# Design review: nanobody variants against a Bacteroidales Arm DNA-binding domain

The surface covered by this nanobody consisted of a helix, the loop leading into it and a neighbouring stretch of strand, mixing nonpolar side chains with charged ones. It belonged to an Arm DNA-binding domain-containing protein from Bacteroidales, and the sequence used may be a single domain of that protein. All structures and binding outcomes here were computed, not measured.

Target sequence: MPTVVVRFETCKKAIGYGTVYYRIYKGHNRRMEFSSHLHLPTSSWDETTKTIRGEHPKACLFRAQMEADLRLLNRIITEDVTGRLTMGDMIAIFKHQRTIIK

Starting nanobody: QVQLQESGGGLVQPGGSLRLSCAASGFPAGDYAMSWVRQAPGEGREWVSVILASNSRTYYVDSVKGRFTIARDNVKNTLYLLMDSLKSDDTAVYYCAKFPGDDEFDDSVYWGQGTQVTVSS

Predicted complex (target, then binder):
Amino acid sequence: MPTVVVRFETCKKAIGYGTVYYRIYKGHNRRMEFSSHLHLPTSSWDETTKTIRGEHPKACLFRAQMEADLRLLNRIITEDVTGRLTMGDMIAIFKHQRTIIK
Amino acid sequence: QVQLQESGGGLVQPGGSLRLSCAASGFPAGDYAMSWVRQAPGEGREWVSVILASNSRTYYVDSVKGRFTIARDNVKNTLYLLMDSLKSDDTAVYYCAKFPGDDEFDDSVYWGQGTQVTVSS
Repeated sequence: MPTVVVRFETCKKAIGYGTVYYRIYKGHNRRMEFSSHLHLPTSSWDETTKTIRGEHPKACLFRAQMEADLRLLNRIITEDVTGRLTMGDMIAIFKHQRTIIK
Repeated sequence: QVQLQESGGGLVQPGGSLRLSCAASGFPAGDYAMSWVRQAPGEGREWVSVILASNSRTYYVDSVKGRFTIARDNVKNTLYLLMDSLKSDDTAVYYCAKFPGDDEFDDSVYWGQGTQVTVSS
């Protein structure tokens, strides 16, 4: 069964900031990663727990968005009972069905 | 080299129909998830329809269900969006997009340049 993890990558050109990425692992050493477009200060990211701290002004919205995104991605994976969706299919469905929390 | 070229847009009256085409080159269109995305003036991008690589299943945003059909022709290597019962709210630039495959290290989504659809009331 494919799995989804969160990765935070710091930006060299915007020091002190980074972006949350979603990474899908499928089968033998195959992985694909795509941007959540959640851009936040590095100080707001807890690398140990892979969570967004509440001190960032947008932290509540971003945390809710990341939680909703992960729920959707995991639902796409678990509802693929045949296991035939490609990772590109999963990302395409995700982008189509994603709702941006305001 | 991946390239996507949209065409078939234009000016149409409400209730009219258009067929958009997206000529794909550099990859076999049938092996990849592909989508149509639109952007209305002053708005963000909206994912309109998707066709999957694995089983050709299709998805549509609720506002176009029953009116739009996504299809592809693997012989012509072309993605289509058949638009019927057009409304003024469908006015936008329409882009096609190609998603990566499982056997690729390139995780990028590729976009065409877009084609303008204008529904004039």

Numbering runs sequentially along each chain and follows no antibody scheme. In the starting model, the binder's CDR2 and framework Trp47 lay against the target helix from Asp89 to His96, while CDR3 spanned that helix and the strand at Met32 and Glu33. Each trial changed the working design, meaning the best one so far, and was compared with it.

## Trial 1: Tyr59His and Asp103Trp

Binder Tyr59 in CDR2 rested against target Ile93 and His96, while Asp103 in CDR3 only grazed target Arg30. The Tyr59His, Asp103Trp variant was predicted to be a far weaker binder than the start. It could not be placed reliably on the target, leaving it unclear whether the smaller ring or the added bulk was responsible.

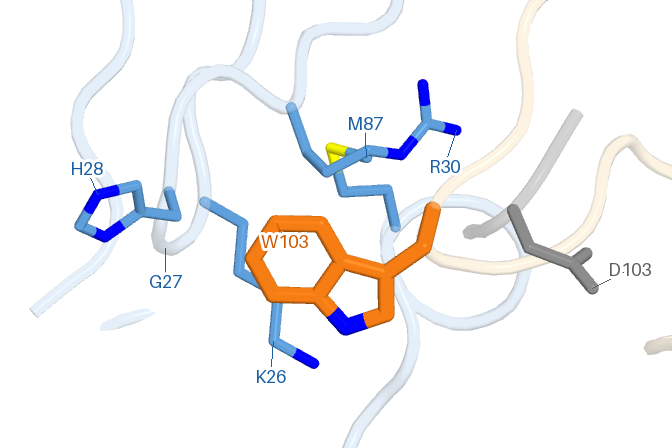
Asp103Trp laid onto the earlier pose, with the old side chain gray, the new one orange and target residues, including Lys26, His28 and Arg30, blue. Each close-up shows one of several predicted models, with close polar atoms joined by dashes; only those that persist from model to model count as bonds in the text.

## Trial 2: Ser54Arg and Phe99Leu

Binder Ser54 hydrogen-bonded to target Asp89 through both backbone and side chain, and Phe99 covered target Gly88, Ile91, Ala92 and Lys95. With Ser54Arg and Phe99Leu, predicted binding dropped sharply. No dependable complex emerged, so the lost hydroxyl and the lost aromatic ring both remained suspects.

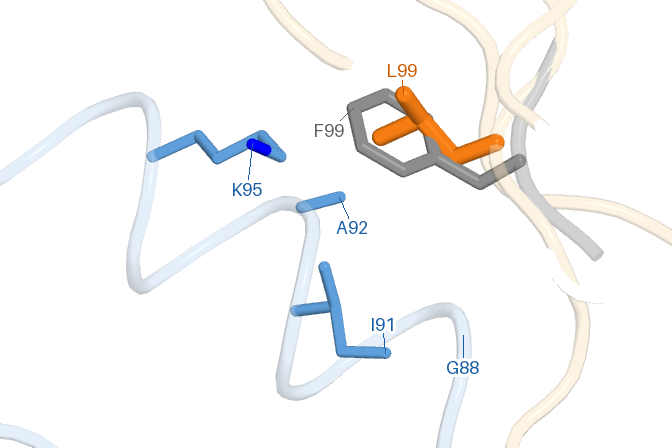
Phe99Leu overlaid on the earlier pose beside target Gly88, Ile91, Ala92 and Lys95.

## Trial 3: Leu52Val and Asp102Lys

Binder Leu52 lay against target Asp89 and Ile93. Binder Asp102 formed a salt bridge with target Lys26, touched Thr86 and hydrogen-bonded to the Met87 backbone. Leu52Val with Asp102Lys diminished modelled binding.

Valine kept leucine's partners, but lysine lost the aspartate's contacts and sat near the positive charge of target Arg30, suggesting repulsion. Peripheral contacts shifted too, and neither change was tested alone.

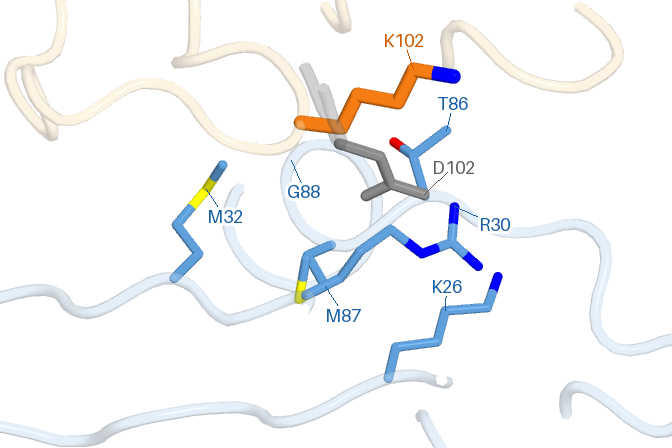
Asp102Lys with target Lys26, Arg30, Thr86 and Met87.

## Trial 4: Asp102Trp

Binder Asp102 sat by target Met87, at the start of the helix. Carrying Asp102Trp alone, the binder was severely impaired in predicted binding. Its placement became uncertain. A helix's first turn exposes backbone NH groups that suit a small carboxylate, and a bulky indole probably could not serve them.

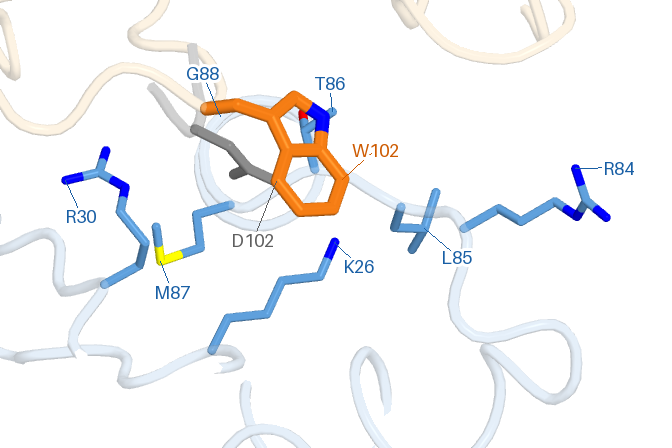
Asp102Trp superimposed on the earlier pose near target Lys26, Arg30, Thr86 and Met87.

## Trial 5: Asp102Asn

Asp102Asn kept the binder side chain's shape but removed the charge paired with target Lys26. The variant was computed to be a much weaker binder, with no trustworthy bound arrangement. So large an effect from so small a change suggested that the negative charge itself mattered.

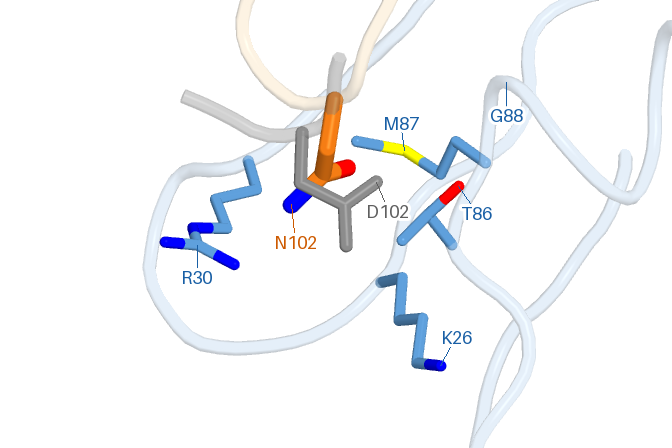
Asp102Asn with target Lys26, Arg30, Met87 and Gly88.

## Trial 6: Tyr59His and Phe99Leu

Both binder rings lay on the target helix, Tyr59 at Ile93 and His96, and Phe99 around Ala92. Given Tyr59His and Phe99Leu, expected binding fell steeply. The model offered no reliable contacts to examine, though shrinking both side chains may have left too little packing against the helix.

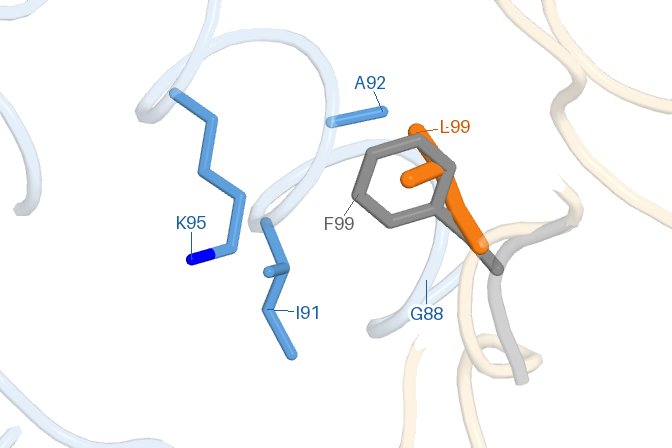
Phe99Leu set onto the earlier pose, facing target Gly88, Ile91, Ala92 and Lys95.

## Trial 7: Asp107Ala

Binder Asp107 in CDR3 touched target Met32 and hydrogen-bonded to the Glu33 backbone. Asp107Ala roughly preserved predicted binding and was not carried forward. Alanine still reached Met32, suggesting that the lost hydrogen bond contributed little in this setting.

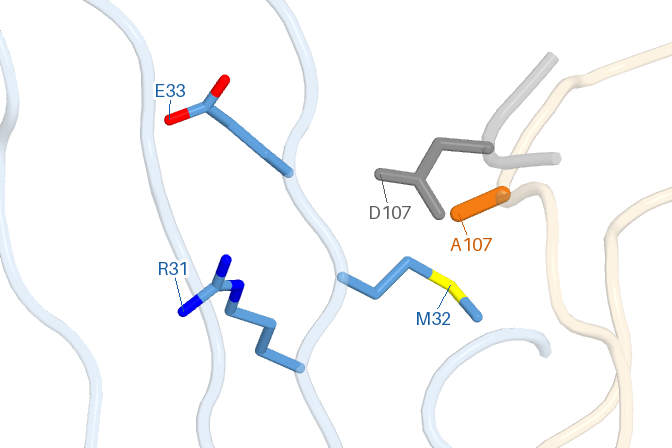
Asp107Ala beside target Arg31, Met32 and Glu33.

## Trial 8: Ala53Asn

Binder Ala53 in CDR2 bonded to target Asp89 through its backbone. With Ala53Asn, the binder was impaired in modelled binding. Asparagine kept that hydrogen bond, so the contacts did not explain the decline.

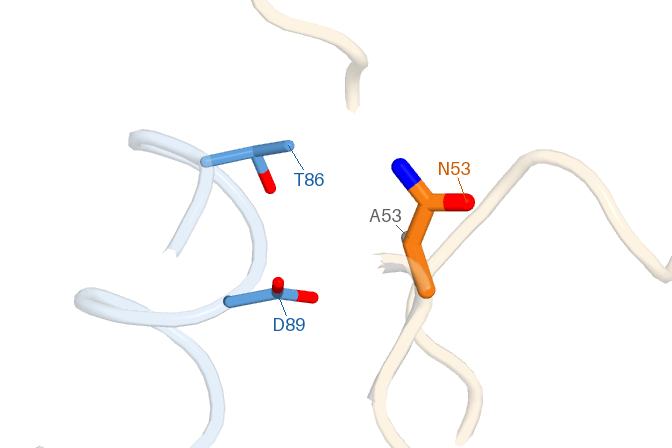
Ala53Asn near target Thr86 and Asp89.

## Trial 9: Leu52Ala and Glu104Trp

Binder Leu52 contacted target Asp89 and Ile93, whereas Glu104 in CDR3 had no consistent partner. The Leu52Ala, Glu104Trp variant was a weaker predicted binder, and the start remained the working design. Alanine only brushed target Asp89, and tryptophan hardly reached target Arg31. Lost packing on Ile93 was a plausible cause, despite new contacts from binder Ala33 and Ser54.

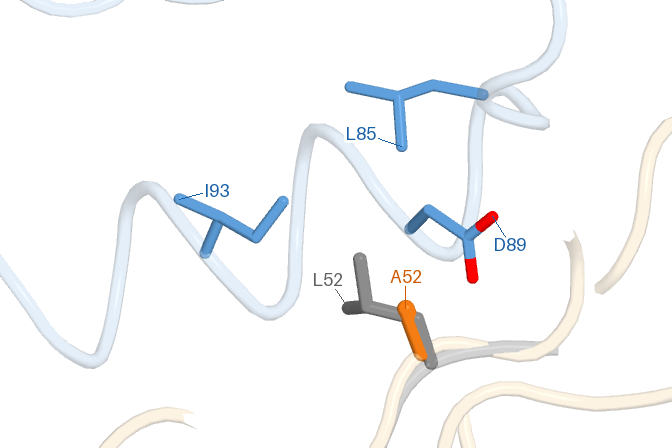
Leu52Ala with target Leu85, Asp89 and Ile93.

## Trial 10: Phe99Met and Pro100Ala

Binder Phe99 spanned the target helix from Gly88 to Lys95, and Pro100 leaned on target Met32. With Phe99Met and Pro100Ala, predicted binding rose, and both changes entered the working design.

Methionine touched target Ala92 and Lys95, and alanine kept Met32. Binder Asp102 gained a hydrogen bond to the target Gly88 backbone and traded its Lys26 salt bridge for one with Arg30. Binder Phe105 gained a backbone-to-backbone bond with target Glu33, while Asp107 moved from target Met32 to Phe34. Replacing two rings may have let CDR3 settle more favorably.

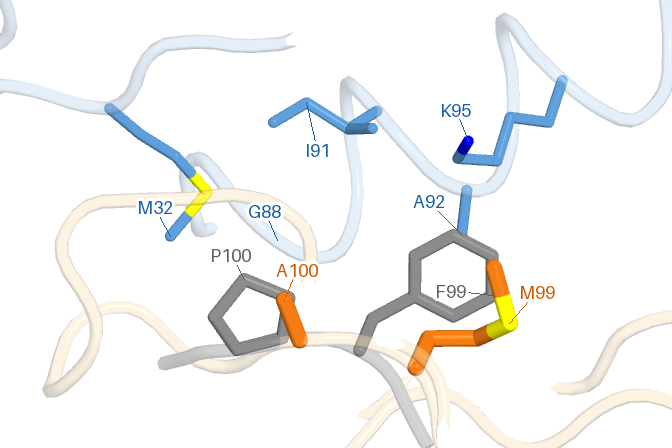
Phe99Met and Pro100Ala with target Met32, Ala92 and Lys95.

## Trial 11: Ser54Arg and Tyr59Arg

Binder Ser54 bonded to target Asp89, and Tyr59 covered target Ile93 and His96. Ser54Arg with Tyr59Arg greatly diminished computed binding. Arg59 kept the tyrosine's partners, but Arg54 left Asp89 and merely skimmed target Thr86, and binder Asp102 lost its bond to target Gly88. Broken hydrogen bonds near the helix start were a likely contributor.

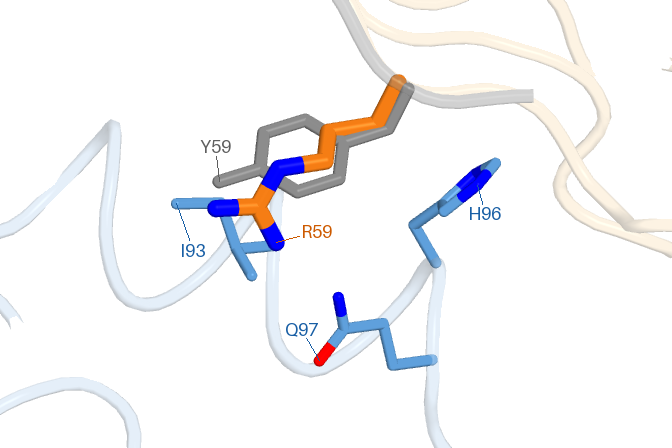
Tyr59Arg against target Ile93, His96 and Gln97.

## Trial 12: Leu52Tyr and Asp102Tyr

Binder Leu52 met target Asp89 and Ile93, while Asp102 engaged target Arg30, Thr86, Met87 and Gly88. Carrying Leu52Tyr and Asp102Tyr, the binder was heavily impaired in predicted binding. No convincing complex formed in the model. Judging from the single changes at 102, losing the carboxylate could have been enough.

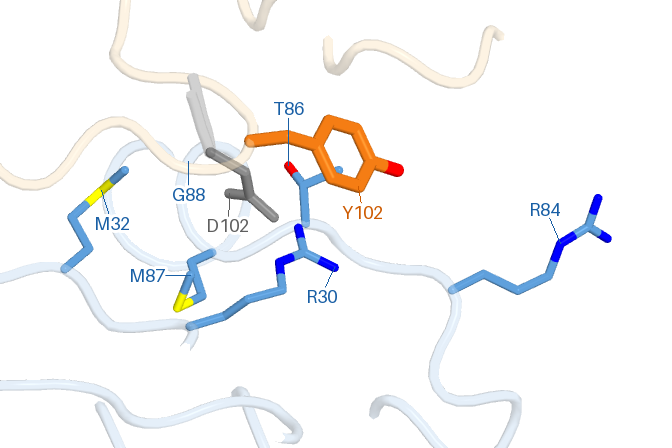
Asp102Tyr overlaid on the earlier pose near target Arg30, Thr86, Met87 and Gly88.

## Trial 13: Gly101Met and Phe105Asn

Binder Gly101 lightly touched target Met32, and Phe105 rested on target Arg31 while bonding to the Glu33 backbone. The Gly101Met, Phe105Asn variant was modelled as a far weaker binder. Methionine added no contact, asparagine only grazed Glu33, and binder Trp47 and Ala100 lost target His96 and Met32, respectively. CDR3 may have needed the aromatic ring, glycine's flexibility or both.

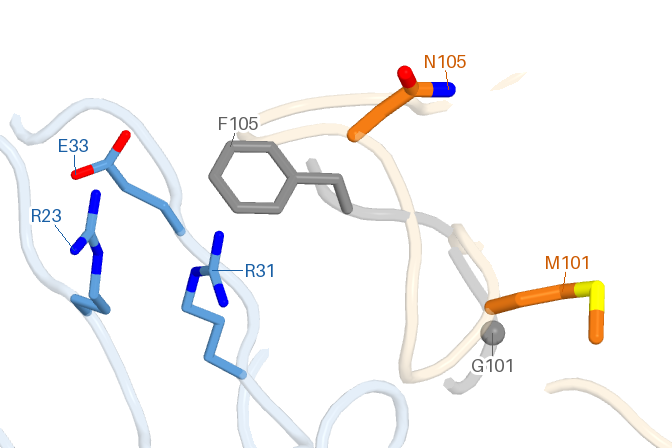
Phe105Asn and Gly101Met with target Arg23, Arg31 and Glu33.

## Trial 14: Val50Leu

Binder Val50 in CDR2 touched target His96. Given Val50Leu, predicted binding increased, and the change was kept. Leucine reached target Ala92 and Ile93. Covering this nonpolar patch apparently outweighed the loss of binder Tyr60's backbone bond to target His96 and of Ala100's packing against target Met32.

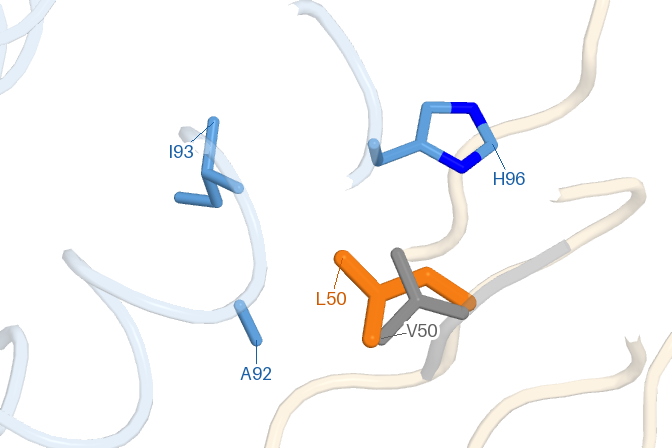
Val50Leu facing target Ala92, Ile93 and His96.

## Trial 15: Leu50Phe and Ala100Val

Binder Leu50 sat on target Ala92 and Ile93, and Ala100 just brushed target Met32 and Gly88. Leu50Phe with Ala100Val sharply reduced expected binding. Phenylalanine contacted target Ile93 and His96, and valine target Met32 and Ile91, but binder Trp47 lost target Lys95 and Phe105 lost its bond to target Glu33. The extra bulk may have displaced these neighbours.

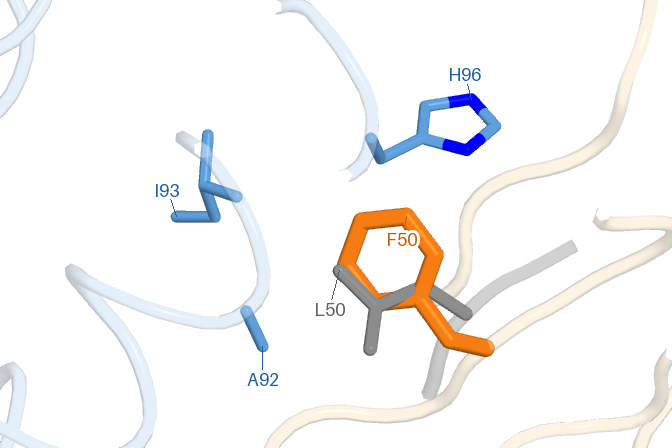
Leu50Phe beside target Ala92, Ile93 and His96.

## Trial 16: Leu52Arg and Ser54Met

Binder Leu52 and Ser54 both engaged target Asp89, with the leucine also touching Ile93. Bearing Leu52Arg and Ser54Met, the binder fared far worse in predicted binding. It had no well-defined position on the target. Two long side chains may have fitted poorly where compact packing and a hydroxyl had served.

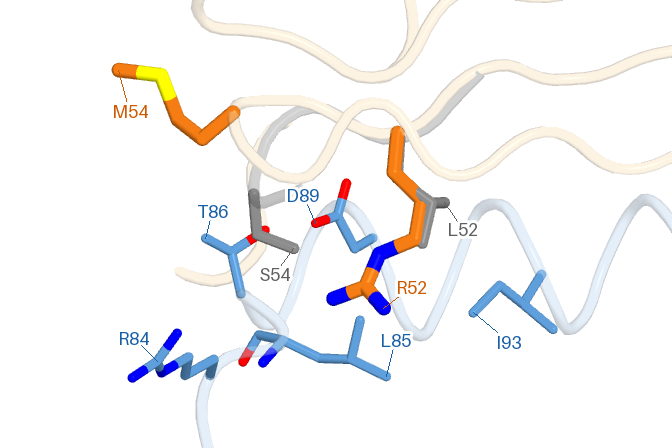
Leu52Arg and Ser54Met laid onto the earlier pose near target Arg84, Asp89 and Ile93.

## Trial 17: Leu50Val and Asn55Arg

Binder Leu50 covered target Ala92 and Ile93, and Asn55 in CDR2 scarcely reached target Leu85. The Leu50Val, Asn55Arg variant was predicted to be a much weaker binder. Valine returned to target His96, and arginine pressed against the similarly charged target Arg84. Repulsion probably added to the cost of undoing trial 14.

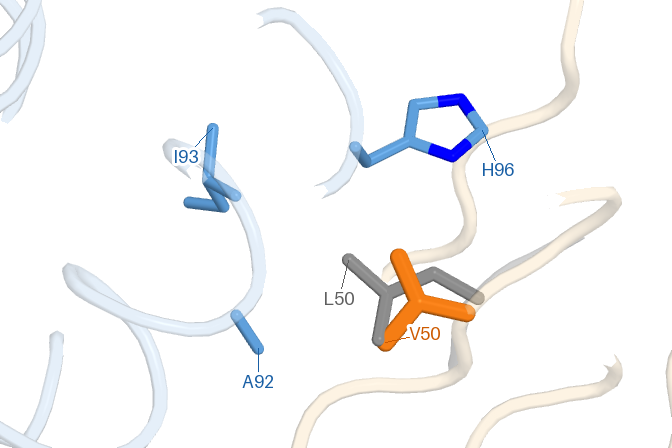
Leu50Val with target Ala92, Ile93 and His96.

## Trial 18: Glu104Ile

Binder Glu104 made only glancing contact with target Arg31 and Met32. With Glu104Ile, computed binding dropped. Isoleucine stayed at the edge of Arg31, but binder Phe105 lost its bond to target Glu33, and Asp107 no longer packed against target Phe34 and Lys95. The branched side chain may have acted indirectly by reshaping CDR3.

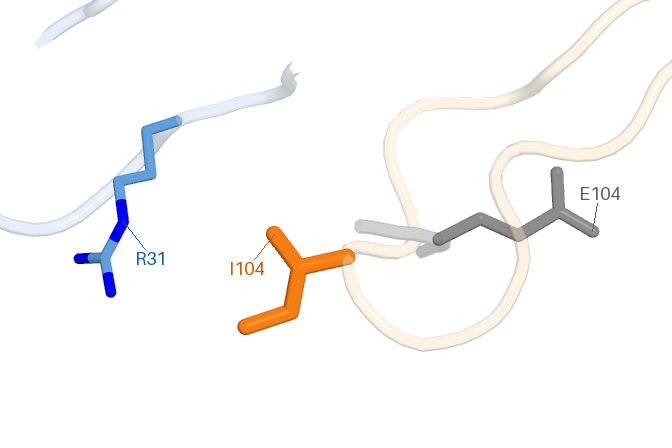
Glu104Ile next to target Arg31.

## Trial 19: Asp106Asn and Asp107Ala

Binder Asp106 grazed target Met32 and Glu33, while Asp107 lay against target Phe34 and Lys95, forming a salt bridge with the lysine. Carrying Asp106Asn and Asp107Ala, the binder was improved in predicted binding, and both changes were kept.

Asn106 hardly touched target Glu33, but Ala107 made a backbone-to-backbone bond with it and met target Ile91. Binder Phe105 gained target Arg23, and Val109 gained target Lys95. A closer fit along the strand may have repaid the lost salt bridge. Because Asp107Ala had been neutral in trial 7, the gain probably involved Asp106Asn or the changes adopted in between.

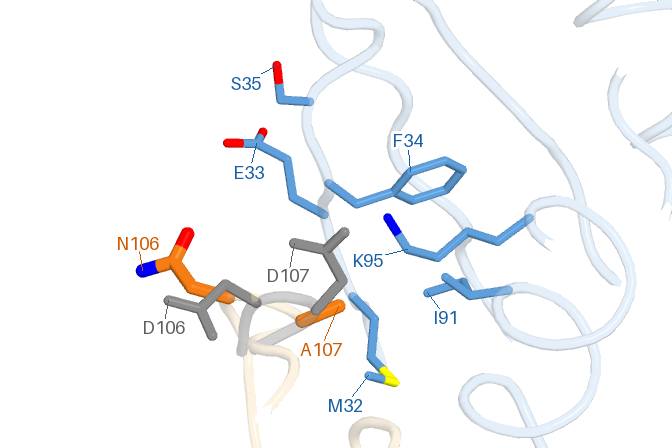
Asp107Ala and Asp106Asn with target Glu33, Phe34, Ile91 and Lys95.

## The resulting design and what the target asked of it

The best design combined Val50Leu, Phe99Met, Pro100Ala, Asp106Asn and Asp107Ala. It ranked far above the start in predicted binding, and its interface was modelled with confidence.

Final nanobody: QVQLQESGGGLVQPGGSLRLSCAASGFPAGDYAMSWVRQAPGEGREWVSLILASNSRTYYVDSVKGRFTIARDNVKNTLYLLMDSLKSDDTAVYYCAKMAGDDEFNASVYWGQGTQVTVSS

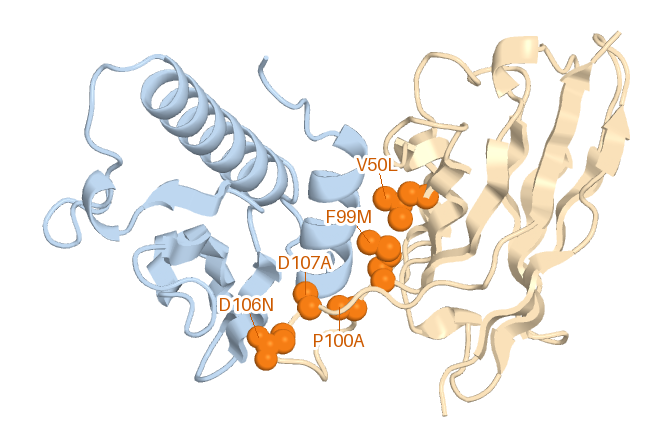
The whole final complex, with the target pale blue, the binder pale orange and side chains that differ from the start as orange spheres.

The predictions most clearly favored aspartate at binder position 102, facing target Arg30 and the backbone of Met87 and Gly88. Along the helix, they favored small residues at binder 53 and 54 to hydrogen-bond with target Asp89, and leucines at 50 and 52 around target Ile93. Binder Trp47, never varied, and Tyr59 supplied rings beside target His96. In CDR3 they favored methionine and alanine as a pair at 99 and 100, and asparagine and alanine as a pair at 106 and 107, with the backbones of Ala107 and aromatic Phe105 bonded to target Glu33.

They disfavored every replacement tried for binder Asp102, as well as asparagine at 53 and isoleucine at 104. On the less direct evidence of paired changes, they also argued against long side chains at 54, more bulk at 50 and 100, and positive charges next to target Arg30 or Arg84.